Interviewer: The target is a DUF4936 domain-containing protein from Pigmentiphaga litoralis: MSVSSHLYVYYKLADADQAAARLLAFQVLDAGKPWCDRTALQRRPELRDGVSTWMETYENVWDIGALEHAINAAAISSGLSARLASPRHAEIFEDIPVSLDFGSIE

The starting antibody Fv is: VH: EVHLVESGGALVKPGGSLKLSCAASGFTLSKSINSWVRQTPDKRLEWVATINNKGDYTYYPDSVKGQFTISRDNAKNTLYLQMSSLKSEDTAMYYCSIRTRSNDDYWGQGTSVTVSS VL: DVLMTQTPLSLPVSLGDQASISCKSSQSLLSPSGINYLEWYLQKPGQSPKLLVYKNNNRASGVPDRFSGSGSGTDFTLKISRVEAEDLGTYYCFQRWYTDRAFGGGTKLEIK

Modelled complex:
Amino acid sequence: MSVSSHLYVYYKLADADQAAARLLAFQVLDAGKPWCDRTALQRRPELRDGVSTWMETYENVWDIGALEHAINAAAISSGLSARLASPRHAEIFEDIPVSLDFGSIE
Amino acid sequence: EVHLVESGGALVKPGGSLKLSCAASGFTLSKSINSWVRQTPDKRLEWVATINNKGDYTYYPDSVKGQFTISRDNAKNTLYLQMSSLKSEDTAMYYCSIRTRSNDDYWGQGTSVTVSS
Amino acid sequence: DVLMTQTPLSLPVSLGDQASISCKSSQSLLSPSGINYLEWYLQKPGQSPKLLVYKNNNRASGVPDRFSGSGSGTDFTLKISRVEAEDLGTYYCFQRWYTDRAFGGGTKLEIK
Repeated sequence: MSVSSHLYVYYKLADADQAAARLLAFQVLDAGKPWCDRTALQRRPELRDGVSTWMETYENVWDIGALEHAINAAAISSGLSARLASPRHAEIFEDIPVSLDFGSIE
Repeated sequence: EVHLVESGGALVKPGGSLKLSCAASGFTLSKSINSWVRQTPDKRLEWVATINNKGDYTYYPDSVKGQFTISRDNAKNTLYLQMSSLKSEDTAMYYCSIRTRSNDDYWGQGTSVTVSS
Repeated sequence: DVLMTQTPLSLPVSLGDQASISCKSSQSLLSPSGINYLEWYLQKPGQSPKLLVYKNNNRASGVPDRFSGSGSGTDFTLKISRVEAEDLGTYYCFQRWYTDRAFGGGTKLEIK
């Protein structure tokens, strides 16, 4: 049985760019919504050397290829990618099952 | 047991409208991606609509965009295809299908639509 | 729209033969994550299509291991190592890249 997968996309941006980047990052999250169950935007609570680290979260991904295609295109077209102090880094994680009953009846 | 039953196929004149239904039992439609696929008399298969698990995103091939609308009623666990401005080339057997997150794939038996004068 | 070209149109075989069916797409079906969005279906007369292979090389539940998919990008092959009577019917490749979906034209596997 398949387990749920999640995509985490993180990057760095200068403090001065955070207000503008917020609007653009939500456009990117919106582009991802069709292919996952929930999205969120988070950041580390503290700056380091004037730089903030943000994380886009895409929970319970249905189609990782479609999700990545959509959010990568949106990051460019929205202008978010141009404001970042680092590349976008993406990592996929799977749930570690709590039970061996393999996707319990809903 | 997963079971999909299409209904609503009929003989319709060109320019007419028709709404197909696909009643699901044995699983919840919103736990899957749902599609309509048609098979024309020459046995070609053609995808015509998809709706995501949440029901808030739909997509279509250019050939039927603006002509067909997929929708779902979660309370009735039923998938729909609204067809308008029907043409002879829309004559086909129409199947509903679902794809689960684990890539299980189920199809109904189809409902026949004939567009003829 | 991604065009799918499937060959041959008809494939006559004897039981026990190996069979190969080719499918070519007009655009790459390979995602950045290394997934090929190519599937294979079998339709027997009077039945709806049944999924055989998804993501190019993953057999669907209950599909015998004599079926195998291979290829990448734009060129894909379905092989049946030893054809049995239950394998007869029409085979379709299918792409599901992003928001597009398209079937190949079909290959009828039939007895010589």

How does it sit?

Designer: Numbering runs sequentially along each chain; HC and LC mark the antibody's heavy and light chains, and unmarked residues are the target's. The HC loops cover Lys33 to Asp37 and Asn60 to Trp62, while the LC loops reach Trp35, Asp63 and the helix around Glu68. All structures and binding effects here are computed estimates, pending experimental confirmation.

Interviewer: What happens with HC asparagine 52 to tryptophan and HC arginine 101 to asparagine?

Designer: The modelled interface deteriorates sharply, and no reliable pose emerges. HC Asn52 normally hydrogen-bonds to the Pro34 backbone, and HC Arg101 forms a salt bridge with Asp37. Added bulk at one site or lost charge at the other could be responsible.

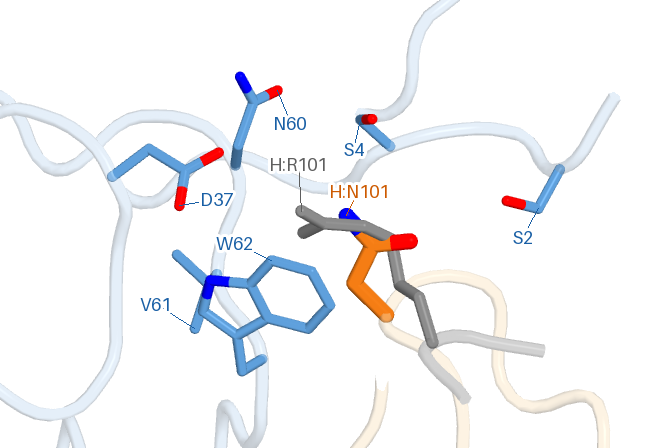
HC arginine 101 to asparagine near Asp37, Asn60, Val61 and Trp62, with the old side chain gray, the new one orange and target residues blue. Throughout, dashed lines are the polar contacts of just the one model drawn; the text goes by what most predictions agree on, which may be fewer bonds.

Interviewer: And LC leucine 30 to valine with LC tyrosine 37 to tryptophan?

Designer: The modelled interface improves, making this the baseline. Neither residue at LC 30 touches the target consistently. LC Trp37 gives up tyrosine's hydrogen bonds to Asp63 and the Gly65 backbone, and rests against Ile64 and Gly65, a plausible seat for a broad ring. The pose also shifts: HC Ile33 and HC Asn52 meet Trp35, while HC Asn53 and HC Arg101 release Asp37. The gain may reflect this whole rearrangement.

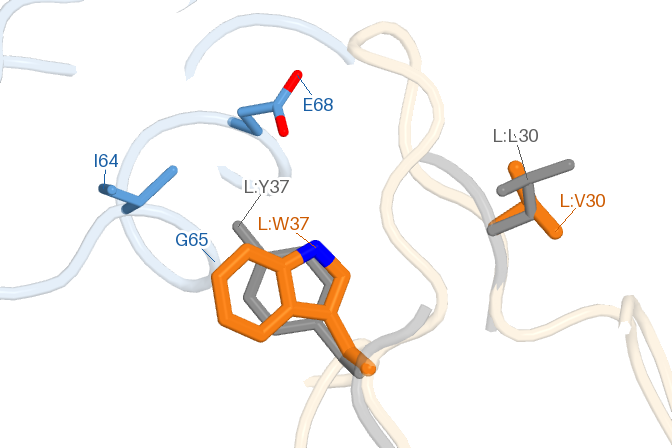
LC tyrosine 37 to tryptophan and leucine 30 to valine, with Ile64, Gly65 and Glu68 shown and the old binder overlaid on the new pose.

Interviewer: What about LC proline 32 to arginine, tryptophan 97 to phenylalanine and threonine 99 to isoleucine?

Designer: Together they are predicted to stabilize the complex, and all carry forward. LC Arg32 adds a hydrogen bond to Glu68 through its backbone, which proline cannot donate. LC Phe97 keeps the contacts with Gly65, Glu68 and His69. LC Ile99 lies against Trp35, a good hydrophobic match, whereas threonine only grazes His69. Their contributions cannot be separated.

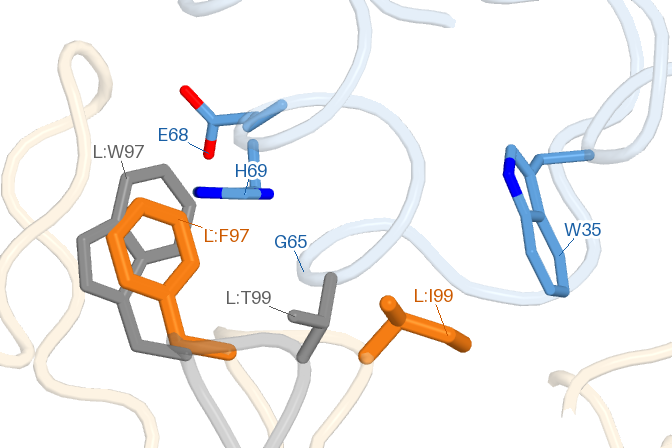
LC tryptophan 97 to phenylalanine and threonine 99 to isoleucine beside Trp35, Gly65, Glu68 and His69.

Interviewer: How do HC asparagine 52 to arginine and LC serine 33 to aspartate fare?

Designer: They are predicted to destabilize the complex severely, leaving its pose uncertain. In the baseline, LC Ser33 hydrogen-bonds to Glu68 through both backbone and side chain, and nestles against Ala90 and Ile92. Aspartate could repel Glu68, while arginine may be too long for asparagine's bond to Pro34.

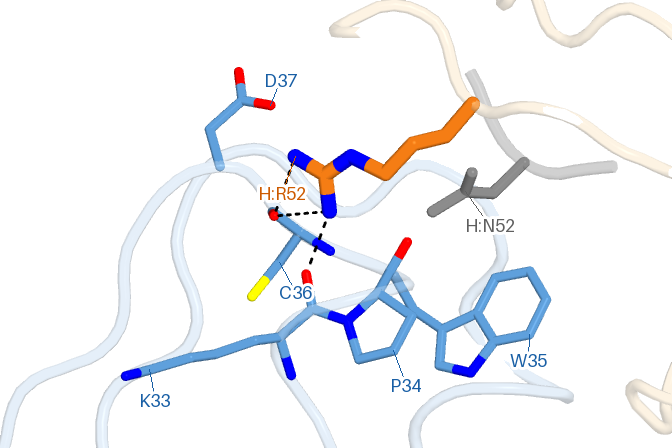
HC asparagine 52 to arginine beside Lys33 through Asp37.

Interviewer: And LC serine 33 to glycine with LC arginine 96 to aspartate?

Designer: The modelled interface deteriorates greatly, without a dependable pose. Glycine removes the hydroxyl that bonds to Glu68. LC Arg96 pairs with Asp63, so aspartate there presumably turns attraction into repulsion.

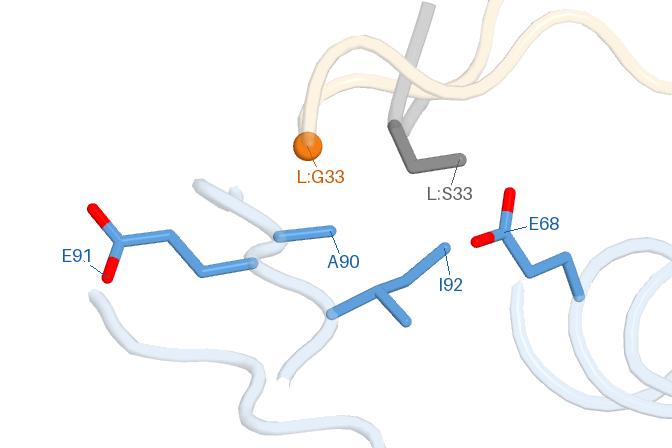
LC serine 33 to glycine near Glu68, Ala90 and Ile92.

Interviewer: What comes of LC tryptophan 37 to histidine and LC tyrosine 98 to serine?

Designer: This variant is predicted to stabilize the complex and becomes the baseline. LC His37 still meets Ile64 and Gly65, and LC Ser98 still meets His69, so large rings seem unnecessary at either site. LC Arg32 loses its backbone bond to Glu68. The contacts leave the gain unexplained.

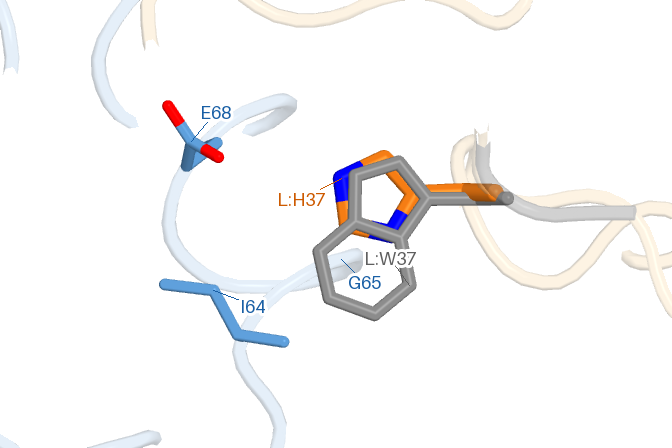
LC tryptophan 37 to histidine beside Ile64, Gly65 and Glu68.

Interviewer: Suppose we take HC asparagine 52 to methionine and LC arginine 96 to asparagine?

Designer: The modelled interface deteriorates heavily. HC Met52 touches Trp35 but loses the hydrogen bond to Pro34, and the shorter, neutral LC Asn96 forfeits the Asp63 salt bridge. HC Lys54 also releases the Lys33 backbone. New bonds from LC Arg32 to Asn72 and Arg88 apparently cannot compensate.

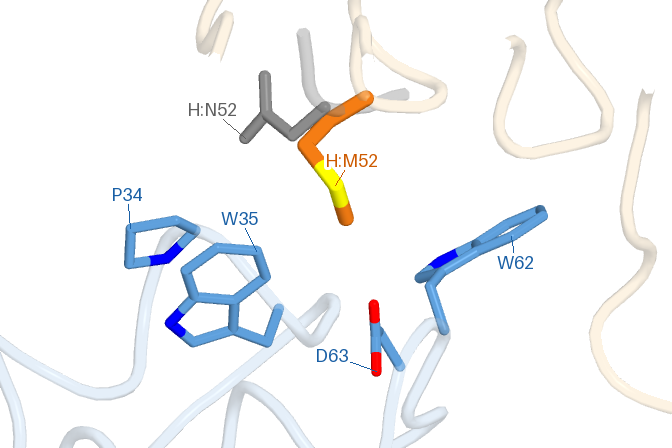
HC asparagine 52 to methionine near Pro34 and Trp35.

Interviewer: What about HC serine 102 to threonine, LC serine 33 to isoleucine and LC phenylalanine 97 to serine?

Designer: The trio is predicted to destabilize the complex. HC Thr102 keeps its contact with Ser2. LC Ile33 reaches more hydrophobic surface, including Leu7 and Ile64, but sacrifices the hydrogen bonds to Glu68. LC Ser97 only brushes the helix that phenylalanine covers. Either loss could outweigh the extra packing.

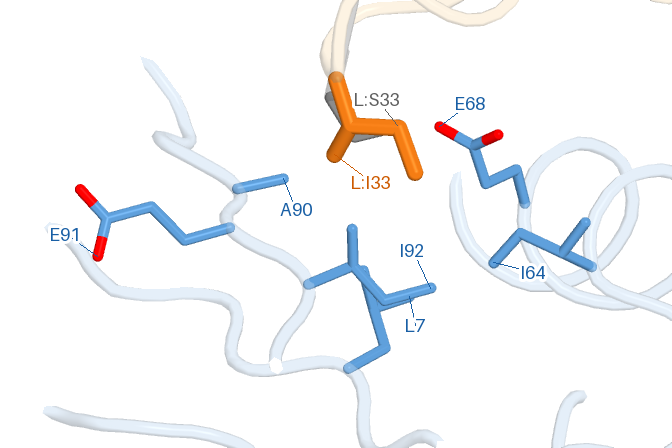
LC serine 33 to isoleucine among Leu7, Ile64, Glu68, Ala90 and Ile92.

Interviewer: And HC serine 32 to tyrosine with LC arginine 32 to serine?

Designer: A large deterioration of the modelled interface follows. HC Tyr32, like serine, scarcely reaches Trp62. LC Ser32 turns arginine's glancing contacts into hydrogen bonds with Glu68 and Asn72, but HC Lys31 leaves Trp62 and LC Phe97 leaves Glu68. Those losses may matter more than the new bonds.

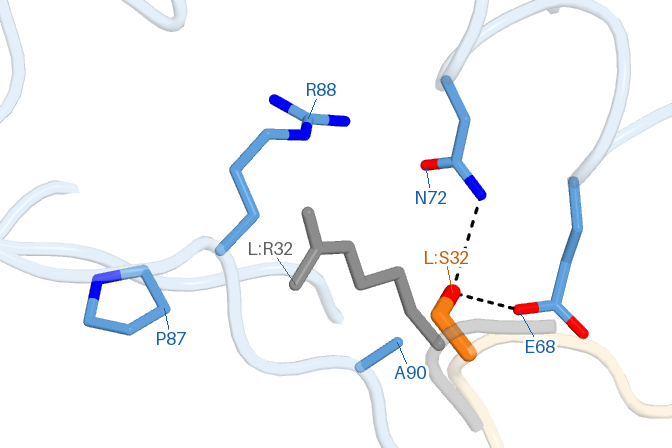
LC arginine 32 to serine near Glu68, Asn72 and Arg88.

Interviewer: How about HC asparagine 53 to histidine, HC lysine 54 to phenylalanine and LC serine 31 to arginine?

Designer: These are predicted to destabilize the complex strongly. HC His53 gains hydrogen bonds to Asp37 and Trp62, but phenylalanine cannot replace the bonds from HC Lys54 to the Lys33 and Cys36 backbones. LC Arg31 bonds to His69 instead of Glu68, and LC Ser33 loses its backbone bond there too. The original polar contacts seem more valuable.

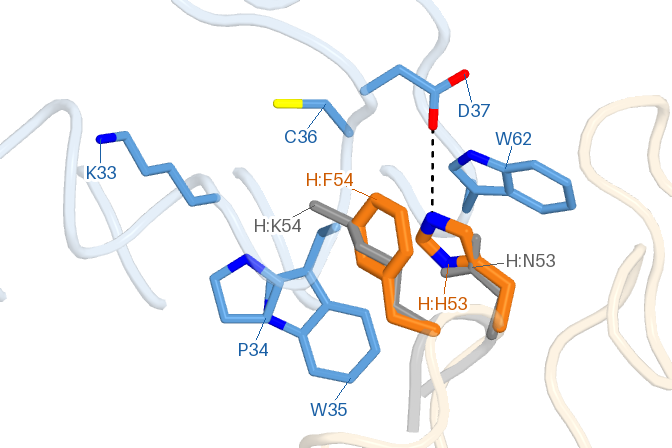
HC asparagine 53 to histidine and lysine 54 to phenylalanine near Lys33, Cys36, Asp37 and Trp62.

Interviewer: What do LC serine 31 to lysine and LC serine 98 to aspartate do?

Designer: The modelled interface deteriorates substantially. Despite its complementary charge, LC Lys31 merely touches Glu68, losing serine's hydrogen bond. LC Asp98 stays against His69, though its charge may be unwelcome beside this acidic stretch. LC Ser33 also slips off Ala90 and Ile92.

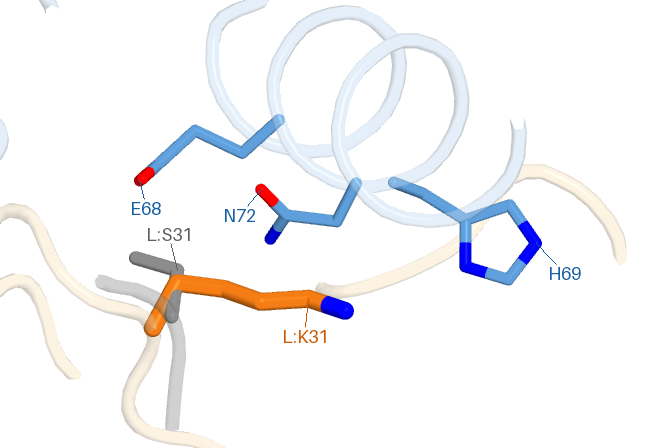
LC serine 31 to lysine beside Glu68, His69 and Asn72.

Interviewer: And HC asparagine 53 to serine, tyrosine 57 to glutamate and threonine 100 to isoleucine?

Designer: Here the complex is predicted to be greatly destabilized. HC Ser53 retains contact with Trp62, and HC 100 stays peripheral. HC Glu57 keeps Pro34 but loses Trp35, suggesting that tyrosine's ring suits this nonpolar patch better.

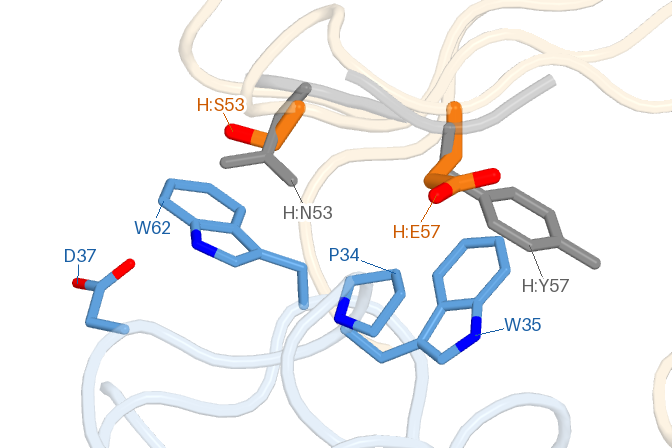
HC asparagine 53 to serine and tyrosine 57 to glutamate near Pro34, Trp35 and Trp62.

Interviewer: What about LC serine 33 to glutamine with LC arginine 96 to lysine?

Designer: The modelled interface deteriorates markedly. LC Lys96 preserves the Asp63 salt bridge, and LC Gln33 still bonds to Glu68, though no longer through its backbone. LC Ser31 and LC Phe97 lose packing against Glu68, and LC Ile35 leaves Ile92. Geometry appears to matter alongside charge and polarity.

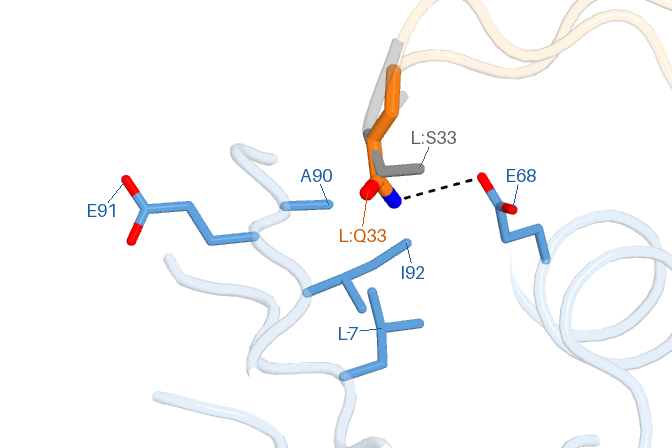
LC serine 33 to glutamine near Glu68, Ala90 and Ile92.

Interviewer: And HC tyrosine 57 to lysine, LC serine 33 to glycine and LC serine 98 to alanine?

Designer: This combination is predicted to destabilize the complex considerably. HC Lys57 loses Trp35, as does LC Ile99. LC Gly33 drops the bonds to Glu68, and LC Ala98 hardly reaches His69. Each mutation thins the interface, so all may contribute.

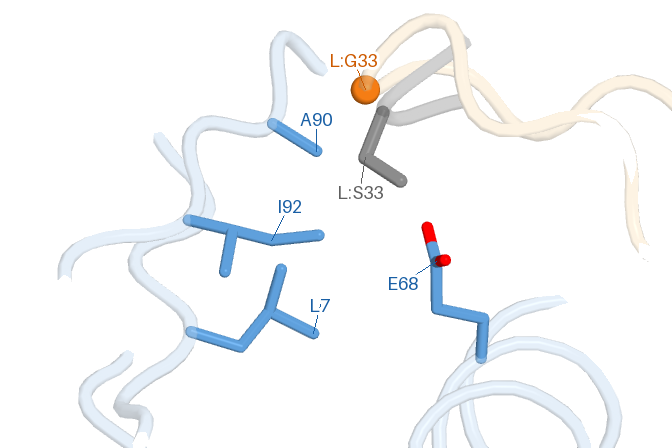
LC serine 33 to glycine beside Leu7, Glu68, Ala90 and Ile92.

Interviewer: How does HC serine 32 to tyrosine fare with LC arginine 32 to aspartate?

Designer: The modelled interface deteriorates steeply. HC Tyr32 now rests on Trp62 and LC Asp32 bonds to Asn72, but HC Lys31 loses Trp62 and HC Asn52 loses Trp35. Both variants containing this tyrosine may disturb its neighbours, though both also remove LC Arg32.

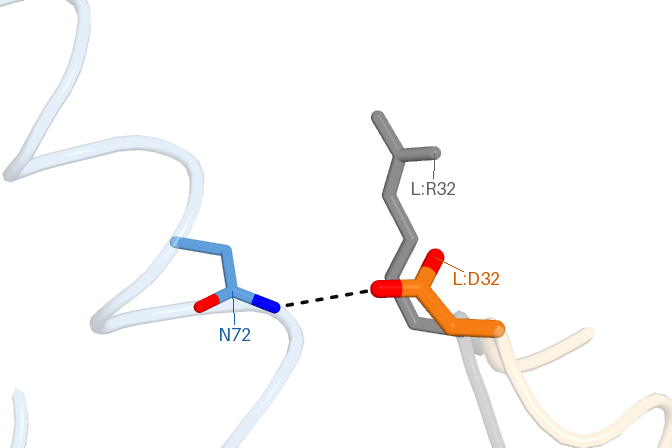
LC arginine 32 to aspartate beside Asn72, with the old binder overlaid on the new pose.

Interviewer: Which design comes out best?

Designer: The baseline carrying LC Val30, Arg32, His37, Phe97, Ser98 and Ile99, with HC unchanged. Its modelled interface is confidently placed and improves greatly on the start. Its sequence is: VH: EVHLVESGGALVKPGGSLKLSCAASGFTLSKSINSWVRQTPDKRLEWVATINNKGDYTYYPDSVKGQFTISRDNAKNTLYLQMSSLKSEDTAMYYCSIRTRSNDDYWGQGTSVTVSS VL: DVLMTQTPLSLPVSLGDQASISCKSSQSLVSRSGINHLEWYLQKPGQSPKLLVYKNNNRASGVPDRFSGSGSGTDFTLKISRVEAEDLGTYYCFQRFSIDRAFGGGTKLEIK

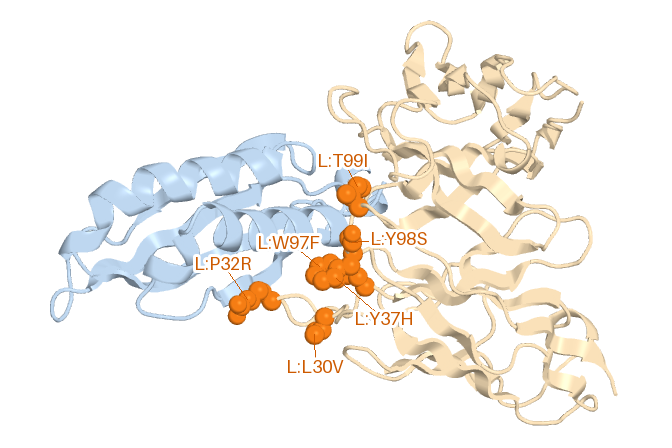
The final complex, with the target pale blue, the binder pale orange and side chains that differ from the start as orange spheres.

Interviewer: What does this target want from a binder?

Designer: The predictions favor small hydrogen-bonding serines at LC 31 and 33 for Glu68, and arginines at LC 96 and 101 for Asp63. HC Asn52 and HC Lys54 supply donors to the backbone around Pro34. Trp35 suits the nonpolar surfaces of HC Ile33, HC Tyr57 and LC Ile99, while HC Lys31, Asn53 and Arg101 cover Trp62. Along the helix, the favored combination is modest rings at LC 37 and 97 with serine at LC 98.

The predictions discourage bulk at HC 32 or 52, charge at HC 57, acidic residues facing Asp63 or Glu68, and replacing LC Ser31, Ser33 or Arg96. Because every variant combines mutations, each individual preference remains an inference.